The binder covers a patch of cytidine deaminase from a Deltaproteobacteria bacterium: the target's N-terminus, the start of its first helix, and a neighbouring turn with its surrounding strands.

Target sequence: MKKIHQILFEHSKAVIQNSYSPYSRIRVGSTVITKEGVIFAGCNVENSSYGATICAERVALTKAISEGFRDFVAIGILSDRFEYIPPCGICRQFIEELSPKIDVYLFDSKGNYKKYKINRLLPYGFKIGD

Starting design, a 90-residue minibinder: GDEEKLKEAREDLEELLELFEIDSPKKMRRVFKNIFTDLESMTYMYRALKQIYKEKGDEKSKEYLEEFKELFKEFLKKNGIDVEEVFKKV

Modelled complex:
């Protein structure tokens, strides 16, 4: 059976190809699964005005919200540059407000993962891996 | 092996029912339609539900089995896979 992490990885890997990241050249894909089992994937969309950049996680969540979904069970994050990249502070706050008990899966390039509750993650400087 | 995959499917069933808060056969069908997308996973989940019904013999486990069976048939037809051939082997 395909596990939740495999679903998240496969969809994130597929969507990452659509990333608009000309400035950093870092592609990020993210996938969210709703309580109903519906899947939404998003990629990062960079802007030369840094504050206008939209992270992959927020693209995925805003797509789901725009379709009327309000409850989420899991979110996955994949980067083509960094392994097990956590959500930044803005994305962490965005995710936590919408789904404070969501499972967060951070992937490497091969589909290995580290799993956390959103309230246990810090953007930087926190040890990820328990 | 085959026994390990069946055990895994039973564990997955328990986890998925809890994670998605599935409290009815029809809700299971709606959720599982989105997450069970390959023949192997469908096969082992069907066999897991059959095993559970064989063990419990109650109406609730029967209803879950029958609802998943219909989902499995729908999957097979949509993918051009012979329904009779698959159920002959499961």
């Amino acid at each position: 059976m395909k596990k939740i992490h495999q679903i998240l990885f496969e969809h994130s890997k597929a969507v990452i190809q659509n990333s608009y990241s000309p400035y950093s050249r870092i592609r990020v894909g993210s996938t969210v699964i709703t309580k109903e089992g519906v899947i939404f994937a998003g990629c990062n969309v960079e802007n030369s005005s840094y504050g206008a950049t939209i992270c992959a996680e927020r693209v995925a969540l805003t797509k789901a919200i725009s379709e009327g979904f309000r409850d989420f069970v899991a979110i996955g994050i994949l980067s083509d540059r960094f392994e097990y990249i956590p959500p930044c502070g803005i994305c962490r706050q965005f995710i936590e407000e919408l789904s404070p008990k969501i499972d967060v899966y951070l992937f490497d390039s091969k589909g290995n993962y580290k799993k956390y509750k959103i309230n246990r993650l810090l953007p930087y400087g926190f040890k990820i891996g328990d | 092996g085959d026994e390990e995959k069946l055990k895994e499917a039973r564990e997955d069933l328990e986890e998925l029912l809890e994670l998605f808060e599935i409290d009815s056969p029809k809700k299971m069908r709606r959720v599982f339609k989105n997450i069970f997308t390959d023949l192997e996973s469908m096969t082992y989940m069907y066999r897991a539900l059959k095993q559970i019904y064989k063990e419990k013999g109650d109406e609730k486990s029967k209803e879950y089995l029958e609802e998943f069976k219909e989902l499995f048939k729908e999957f097979l037809k949509k993918n051009g896979i012979d329904v009779e051939e698959v159920f002959k082997k499961v």

This patch offers the hydrophobic side chains of Met1, Ile4, Ile33 and Val73, the charges of Lys3, Lys35 and Glu36, and bare backbone at Gly37. All structures here are computed, and the binding outcomes are judged from those models rather than measured. Each variant is made from, and compared with, the best design so far, called the baseline.

## Variant 1

Does Arg30Glu reduce the binder's affinity for the target?

Prediction: No, affinity seems to increase. Binder position 30, in helix 2, only grazes target Glu36 with either side chain, so its own contacts do not explain the gain. Elsewhere, binder Asp12 gains hydrogen bonds to the backbone of target Met1 and Lys2. This variant becomes the baseline.

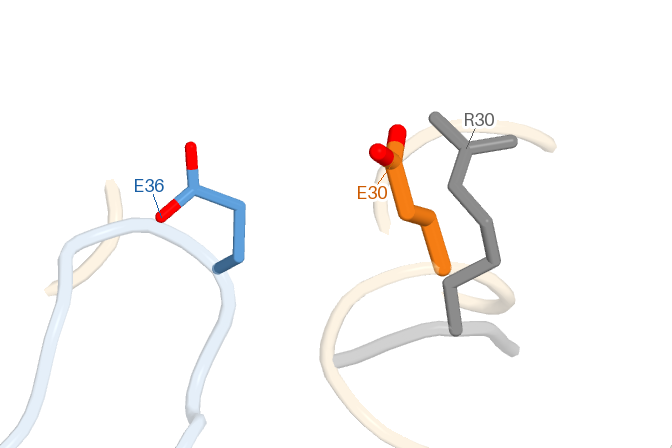
Arg30Glu beside target Glu36, with the old side chain gray, the new one orange and the target blue. The close-ups each come from a single predicted structure, whose polar contacts are dashed; the text counts only contacts that most of the models share.

## Variant 2

Does Asp12Val/Phe36Leu/Lys60Ile help or hurt?

Prediction: It helps modelled binding. In binder helix 1, Val12 gives up aspartate's hydrogen bonds and salt bridge to rest against target Met1 and Lys3, whose long carbon chains may suit a small hydrophobic partner. Binder loop residue 36 goes from contacting target Lys2 to brushing Met1, while position 60 in helix 4 stays off the interface.

Binder Ala9 now meets target Met1, and binder Glu15 trades a salt bridge with target Lys3 for packing and a backbone hydrogen bond at Ile4. No single edit can be credited, and all three carry forward.

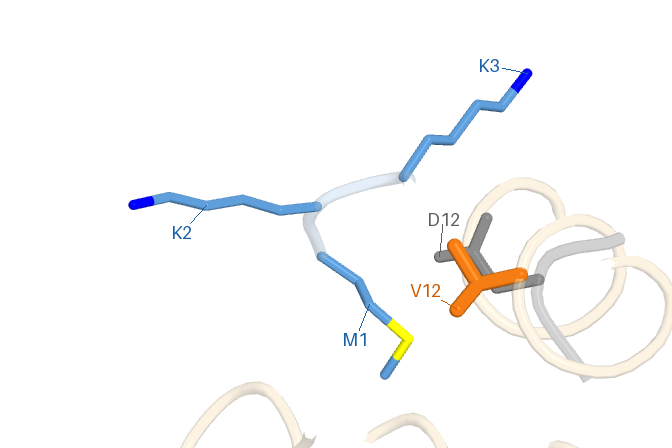
Asp12Val with target Met1, Lys2 and Lys3.

## Variant 3

How does Glu30Arg look for binding?

Prediction: Unremarkable, with binding expected to stay about the same. The restored arginine skims target Glu36 just as glutamate does, so the earlier advantage of glutamate does not show in this background. The baseline keeps Glu30.

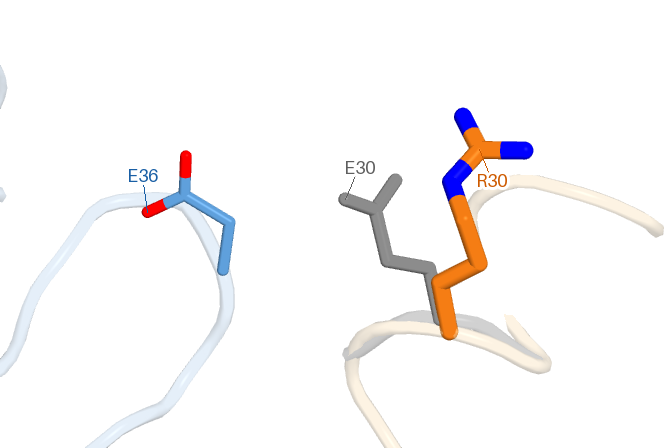
Glu30Arg beside target Glu36.

## Variant 4

What is the impact of Glu8Asp/Glu30Leu on binding strength?

Prediction: Computed binding strength is essentially unaffected. In binder helix 1, the shorter Asp8 loses glutamate's packing and backbone hydrogen bond with target Met1, suggesting that these are dispensable here. Binder Leu30 remains at the fringe of target Glu36. The baseline stands.

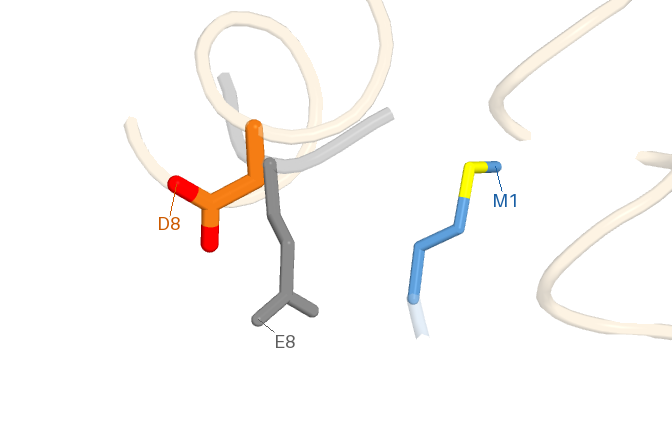
Glu8Asp beside target Met1.

## Variant 5

In the computational model, does Val12Phe/Glu15Asn/Ile35Val tighten or loosen the complex?

Prediction: It loosens the complex greatly, leaving no reliable binding arrangement. In the baseline, binder Val12 contacts target Met1 and Lys3, Glu15 hydrogen-bonds to the backbone of target Ile4, and Ile35 in helix 2 covers target Gly37. Phenylalanine may crowd its site while the two shorter residues lose reach, but their effects cannot be separated. None is kept.

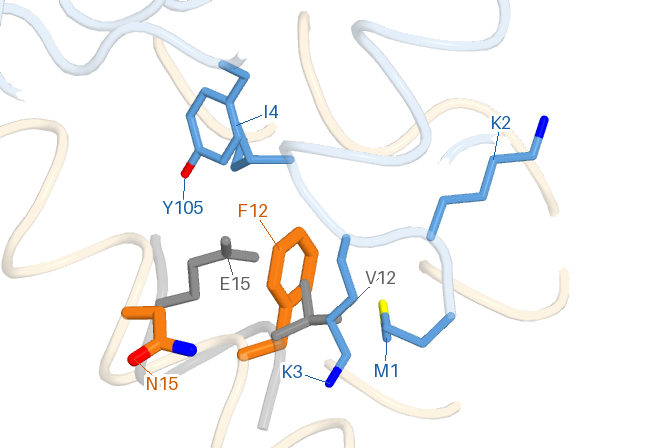
Val12Phe/Glu15Asn with target Met1, Lys2, Lys3, Ile4 and Tyr105.

## Variant 6

What binding outcome is expected for Ala9Met/Tyr44Trp/Met45Trp relative to the baseline?

Prediction: Likely much impaired. Binder positions 9 (helix 1) and 45 (helix 3) both lose hold of target Met1, although Trp44 in helix 3 meets it more fully than tyrosine does. Binder Glu11 and Glu15 also lose their bonds to target Lys3 and Ile4, respectively. The added bulk may displace the target's N-terminus. The baseline stays.

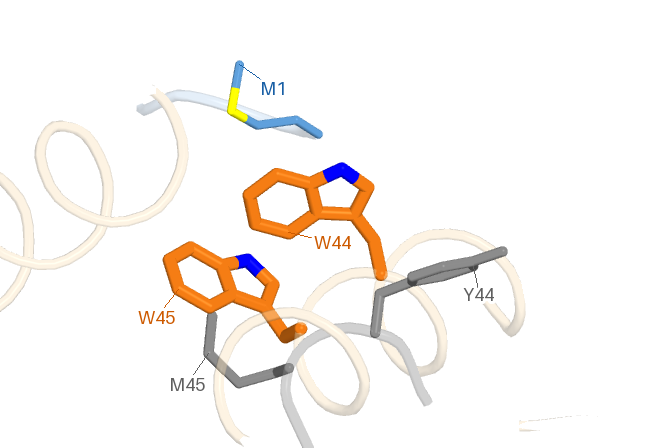
Tyr44Trp/Met45Trp near target Met1.

## Variant 7

Does Glu8Tyr/Val12Glu/Ser41Met reduce the binder's affinity?

Prediction: Yes, affinity seems to fall sharply, and the binder cannot be placed with confidence. Binder Glu8 and Val12 normally lie against target Met1, which Ser41 in helix 3 just reaches. Larger side chains, together with a charge in place of valine, may spoil that fit. The edits are dropped.

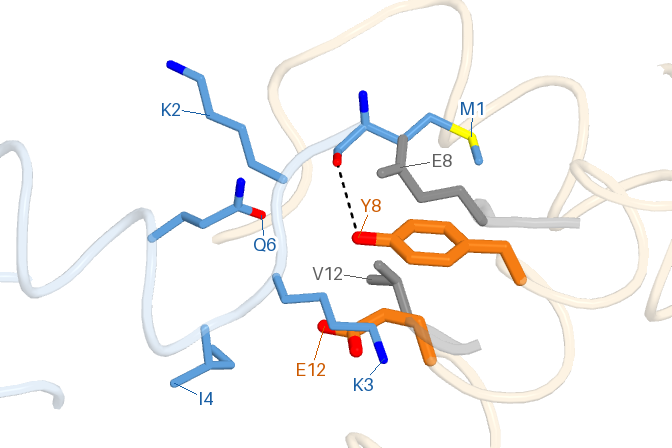
Glu8Tyr/Val12Glu with target Met1, Lys2, Lys3, Ile4 and Gln6.

## Variant 8

Does Phe20Leu/Asn34Phe/Met45Arg help or hurt?

Prediction: It hurts modelled binding badly, and no dependable complex emerges. In the baseline, Phe20 of binder helix 1 spans target Ile33, Lys35, Gly37 and Val73, while Asn34 of helix 2 hydrogen-bonds to the backbone of target Glu36. Leucine offers less surface, a phenylalanine side chain cannot make that bond, and arginine puts a charge where Met45 meets target Met1. Any of these could contribute, and none is retained.

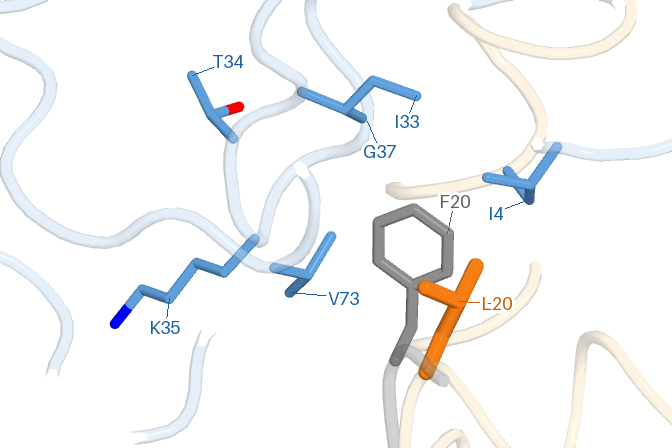
Phe20Leu, overlaid on the baseline's pose, with target Ile4, Ile33, Lys35, Gly37 and Val73.

## Variant 9

How does Glu11Phe look for binding?

Prediction: Poor; computed binding deteriorates steeply. Glu11 in binder helix 1 forms a salt bridge with target Lys3. Phenylalanine still lies against the lysine but cannot pair with its charge. As this is the only edit, the result suggests that packing is no substitute for the salt bridge. Glu11 stays.

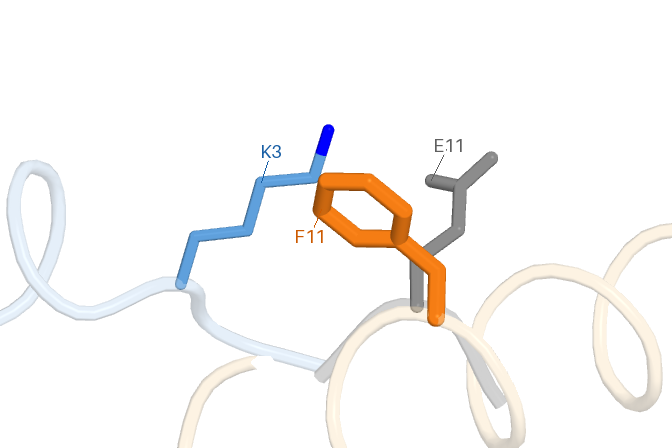
Glu11Phe beside target Lys3.

## Variant 10

What does Ala9Val/Ile35Gln do to binding strength?

Prediction: Expected binding strength decreases greatly, with no trustworthy placement of the binder. Branched valine may be too wide where binder Ala9 meets target Met1, and polar glutamine may cover target Gly37 less well than binder Ile35 does. The baseline is unchanged.

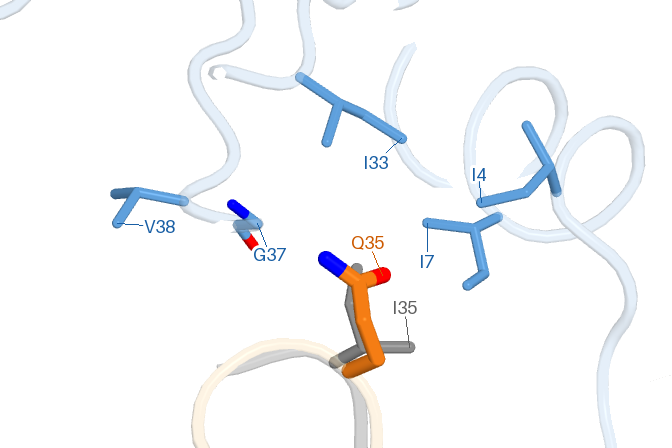
Ile35Gln, overlaid on the baseline's pose, with target Ile4, Ile7, Ile33, Gly37 and Val38.

## Variant 11

Does Glu30Lys tighten or loosen the modelled complex?

Prediction: Neither; it is about as tight as before. Lysine could in principle pair with target Glu36, yet it makes only glancing contact, like glutamate, arginine and leucine before it. Charge at this binder position seems to matter little in this baseline, which is retained.

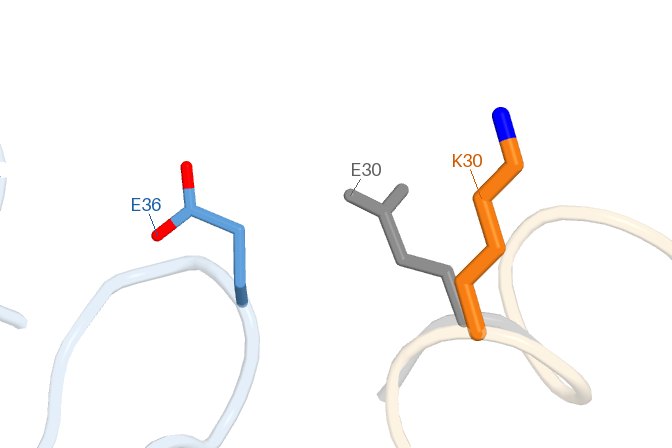
Glu30Lys beside target Glu36.

## Variant 12

How is Leu16Thr/Asn34Leu/Leu36Asn expected to bind relative to the baseline?

Prediction: Likely far more weakly, and the model settles on no convincing arrangement. Polar residues replace binder Leu16, which lies in helix 1 against target Ile4, and Leu36, near target Met1. Meanwhile, leucine at 34 cannot reproduce asparagine's hydrogen bond to the backbone of target Glu36. Lost packing, lost bonding or both may be responsible. The edits are discarded.

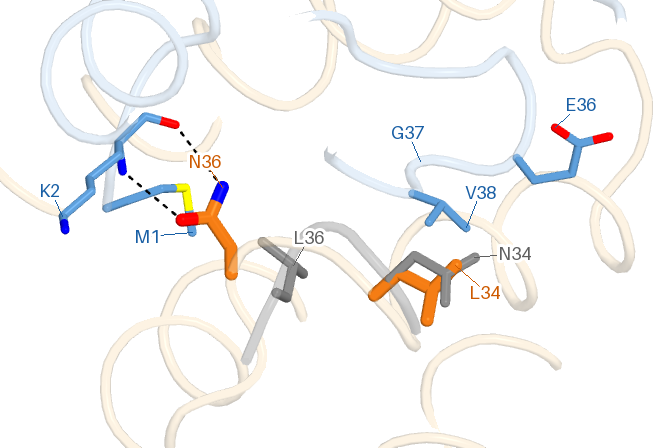
Asn34Leu/Leu36Asn with target Met1, Lys2, Glu36, Gly37 and Val38.

## Variant 13

Does Phe20Tyr reduce affinity for the target?

Prediction: Yes, affinity seems to drop severely, and the binder's position becomes uncertain. Tyrosine adds only a hydroxyl to the ring that sits among target Ile33, Lys35, Gly37 and Val73. This largely nonpolar site probably lacks either room or a hydrogen-bond partner for it. The baseline keeps Phe20.

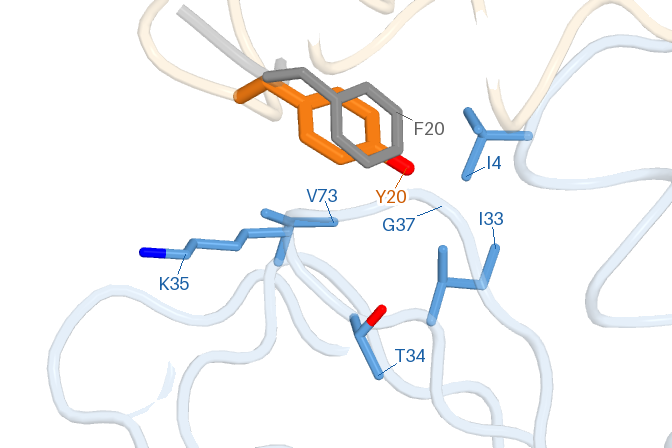
Phe20Tyr with target Ile4, Ile33, Lys35, Gly37 and Val73.

## Variant 14

Does Thr37Glu/Ile52Tyr help or hurt?

Prediction: It helps computed binding. Neither binder position 37, in a loop, nor 52, in helix 3, makes lasting contact with the target before or after. However, binder Ile35 now reaches target Ile7, and binder Glu30 settles against target Glu36. The effect may be indirect, perhaps a small shift of helix 2. Both edits enter the baseline.

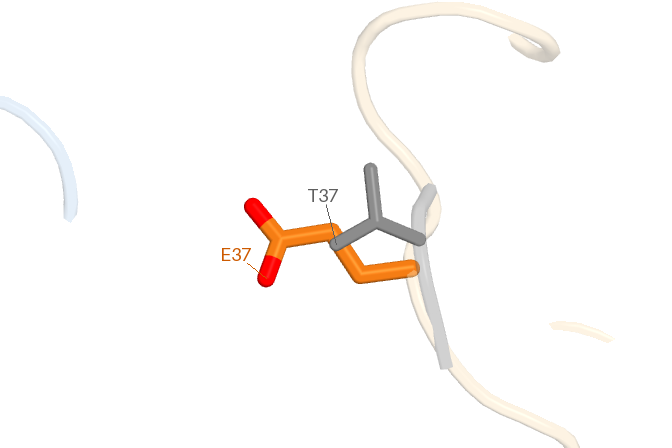
Thr37Glu, with no target residue near enough to draw.

## Variant 15

How does Ile35Leu/Leu36Phe look for binding?

Prediction: Poor; modelled binding deteriorates. Binder Leu35 still covers target Gly37 but loses Ile7, whereas residue 36 contacts target Met1 either way. Isoleucine's branching may fit better at 35, though the accompanying phenylalanine could also contribute. Neither edit is kept.

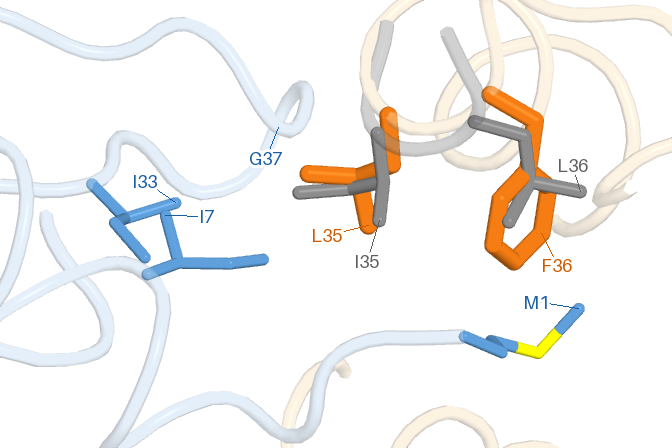
Ile35Leu/Leu36Phe with target Met1, Ile7, Ile33 and Gly37.

## Variant 16

What is the impact of Glu8Lys/Met45Val on binding strength?

Prediction: Computed binding strength decreases greatly. Binder Lys8 loses target Met1, while Val45 still touches it. Helix 1 also loses Ala9's packing, Glu11's salt bridge and Glu15's hydrogen bond. Since aspartate at 8 gives up Met1 without penalty, likelier causes are a positive charge near the target's lysine-rich N-terminus or the shorter side chain at 45. The baseline stands.

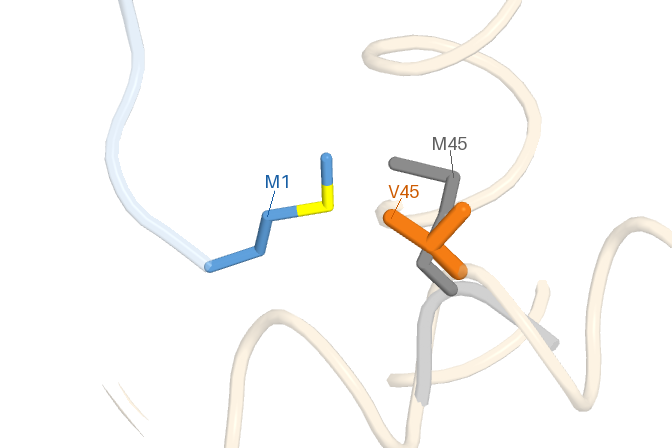
Met45Val beside target Met1.

## Variant 17

In the model, does Val12Pro/Glu30Lys tighten or loosen the complex?

Prediction: It loosens the complex drastically. Binder Pro12 keeps target Met1 but loses Lys3, and binder Ala9, Glu11 and Glu15 lose contacts too. Lys30 merely brushes target Glu36. Because lysine is tolerated there in an earlier baseline, suspicion falls on proline, which lacks a backbone amide hydrogen and may distort helix 1. Both edits are dropped.

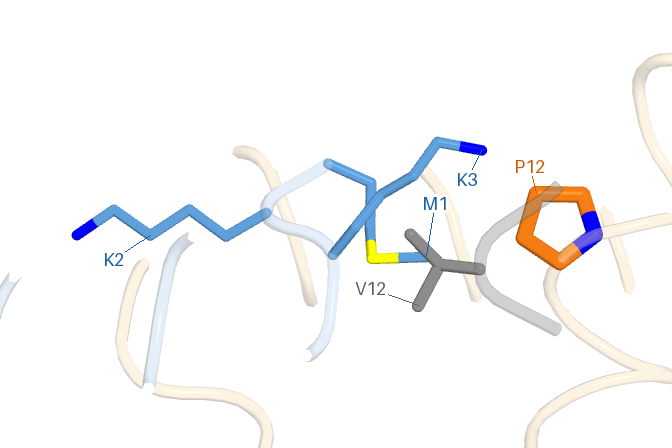
Val12Pro with target Met1, Lys2 and Lys3.

## Variant 18

What binding outcome is expected for Lys5Glu/Pro25Ala/Ser41Asp relative to the baseline?

Prediction: Likely much impaired. Binder Asp41 gains closer contact with target Met1 and a hydrogen bond to the backbone of Lys2, but binder Ile35 loses target Ile7. Binder positions 5 (helix 1) and 25 (helix 2) remain off the interface. The contacts do not readily explain so large a loss, though partly burying a charge or altering the fold might. The baseline is retained.

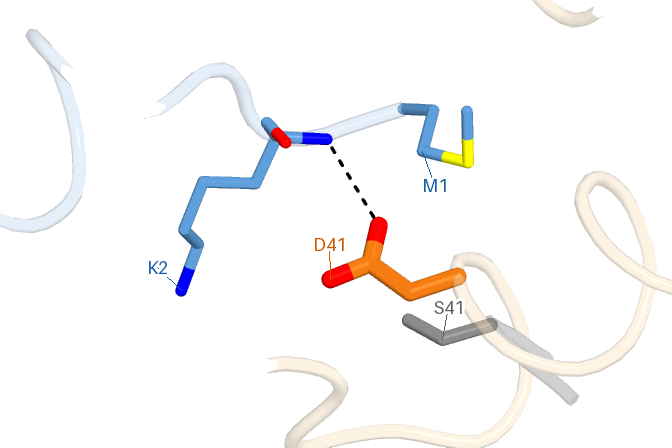
Ser41Asp with target Met1 and Lys2.

## The resulting design

The best design overall is variant 14, which carries Asp12Val/Arg30Glu/Phe36Leu/Thr37Glu/Ile52Tyr/Lys60Ile. It is predicted to bind far better than the starting design, and its interface is modelled with confidence.

Final sequence: GDEEKLKEAREVLEELLELFEIDSPKKMREVFKNILEDLESMTYMYRALKQYYKEKGDEISKEYLEEFKELFKEFLKKNGIDVEEVFKKV

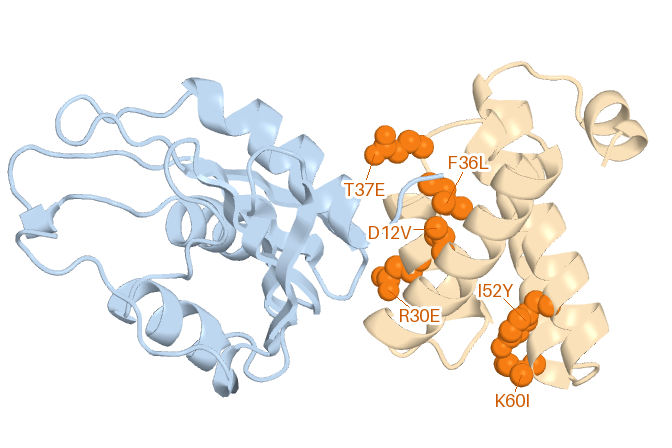
The final complex, with the target pale blue, the binder pale orange and side chains that differ from the start as orange spheres.

## What this target wants

The predictions favor a close, mostly nonpolar fit around target Met1, supplied by binder Ala9, Val12, Leu36 and Met45. Alongside it, they favor acidic Glu11 paired with target Lys3, and Glu15, Leu16 and Leu19 against target Ile4. At the target's turn, they favor phenylalanine at binder position 20, asparagine at 34 to bond with the backbone of target Glu36, and isoleucine at 35 to span target Gly37 and Ile7. The evidence is cleanest for Glu11 and Phe20, each edited alone; the rest comes from combined edits or contacts only.

Binder position 30 accepts varied side chains. The predictions argue against a hydroxyl on ring 20, loss of the salt bridge to target Lys3, proline within helix 1, polar replacements for hydrophobic contacts, and added bulk or new charges around target Met1.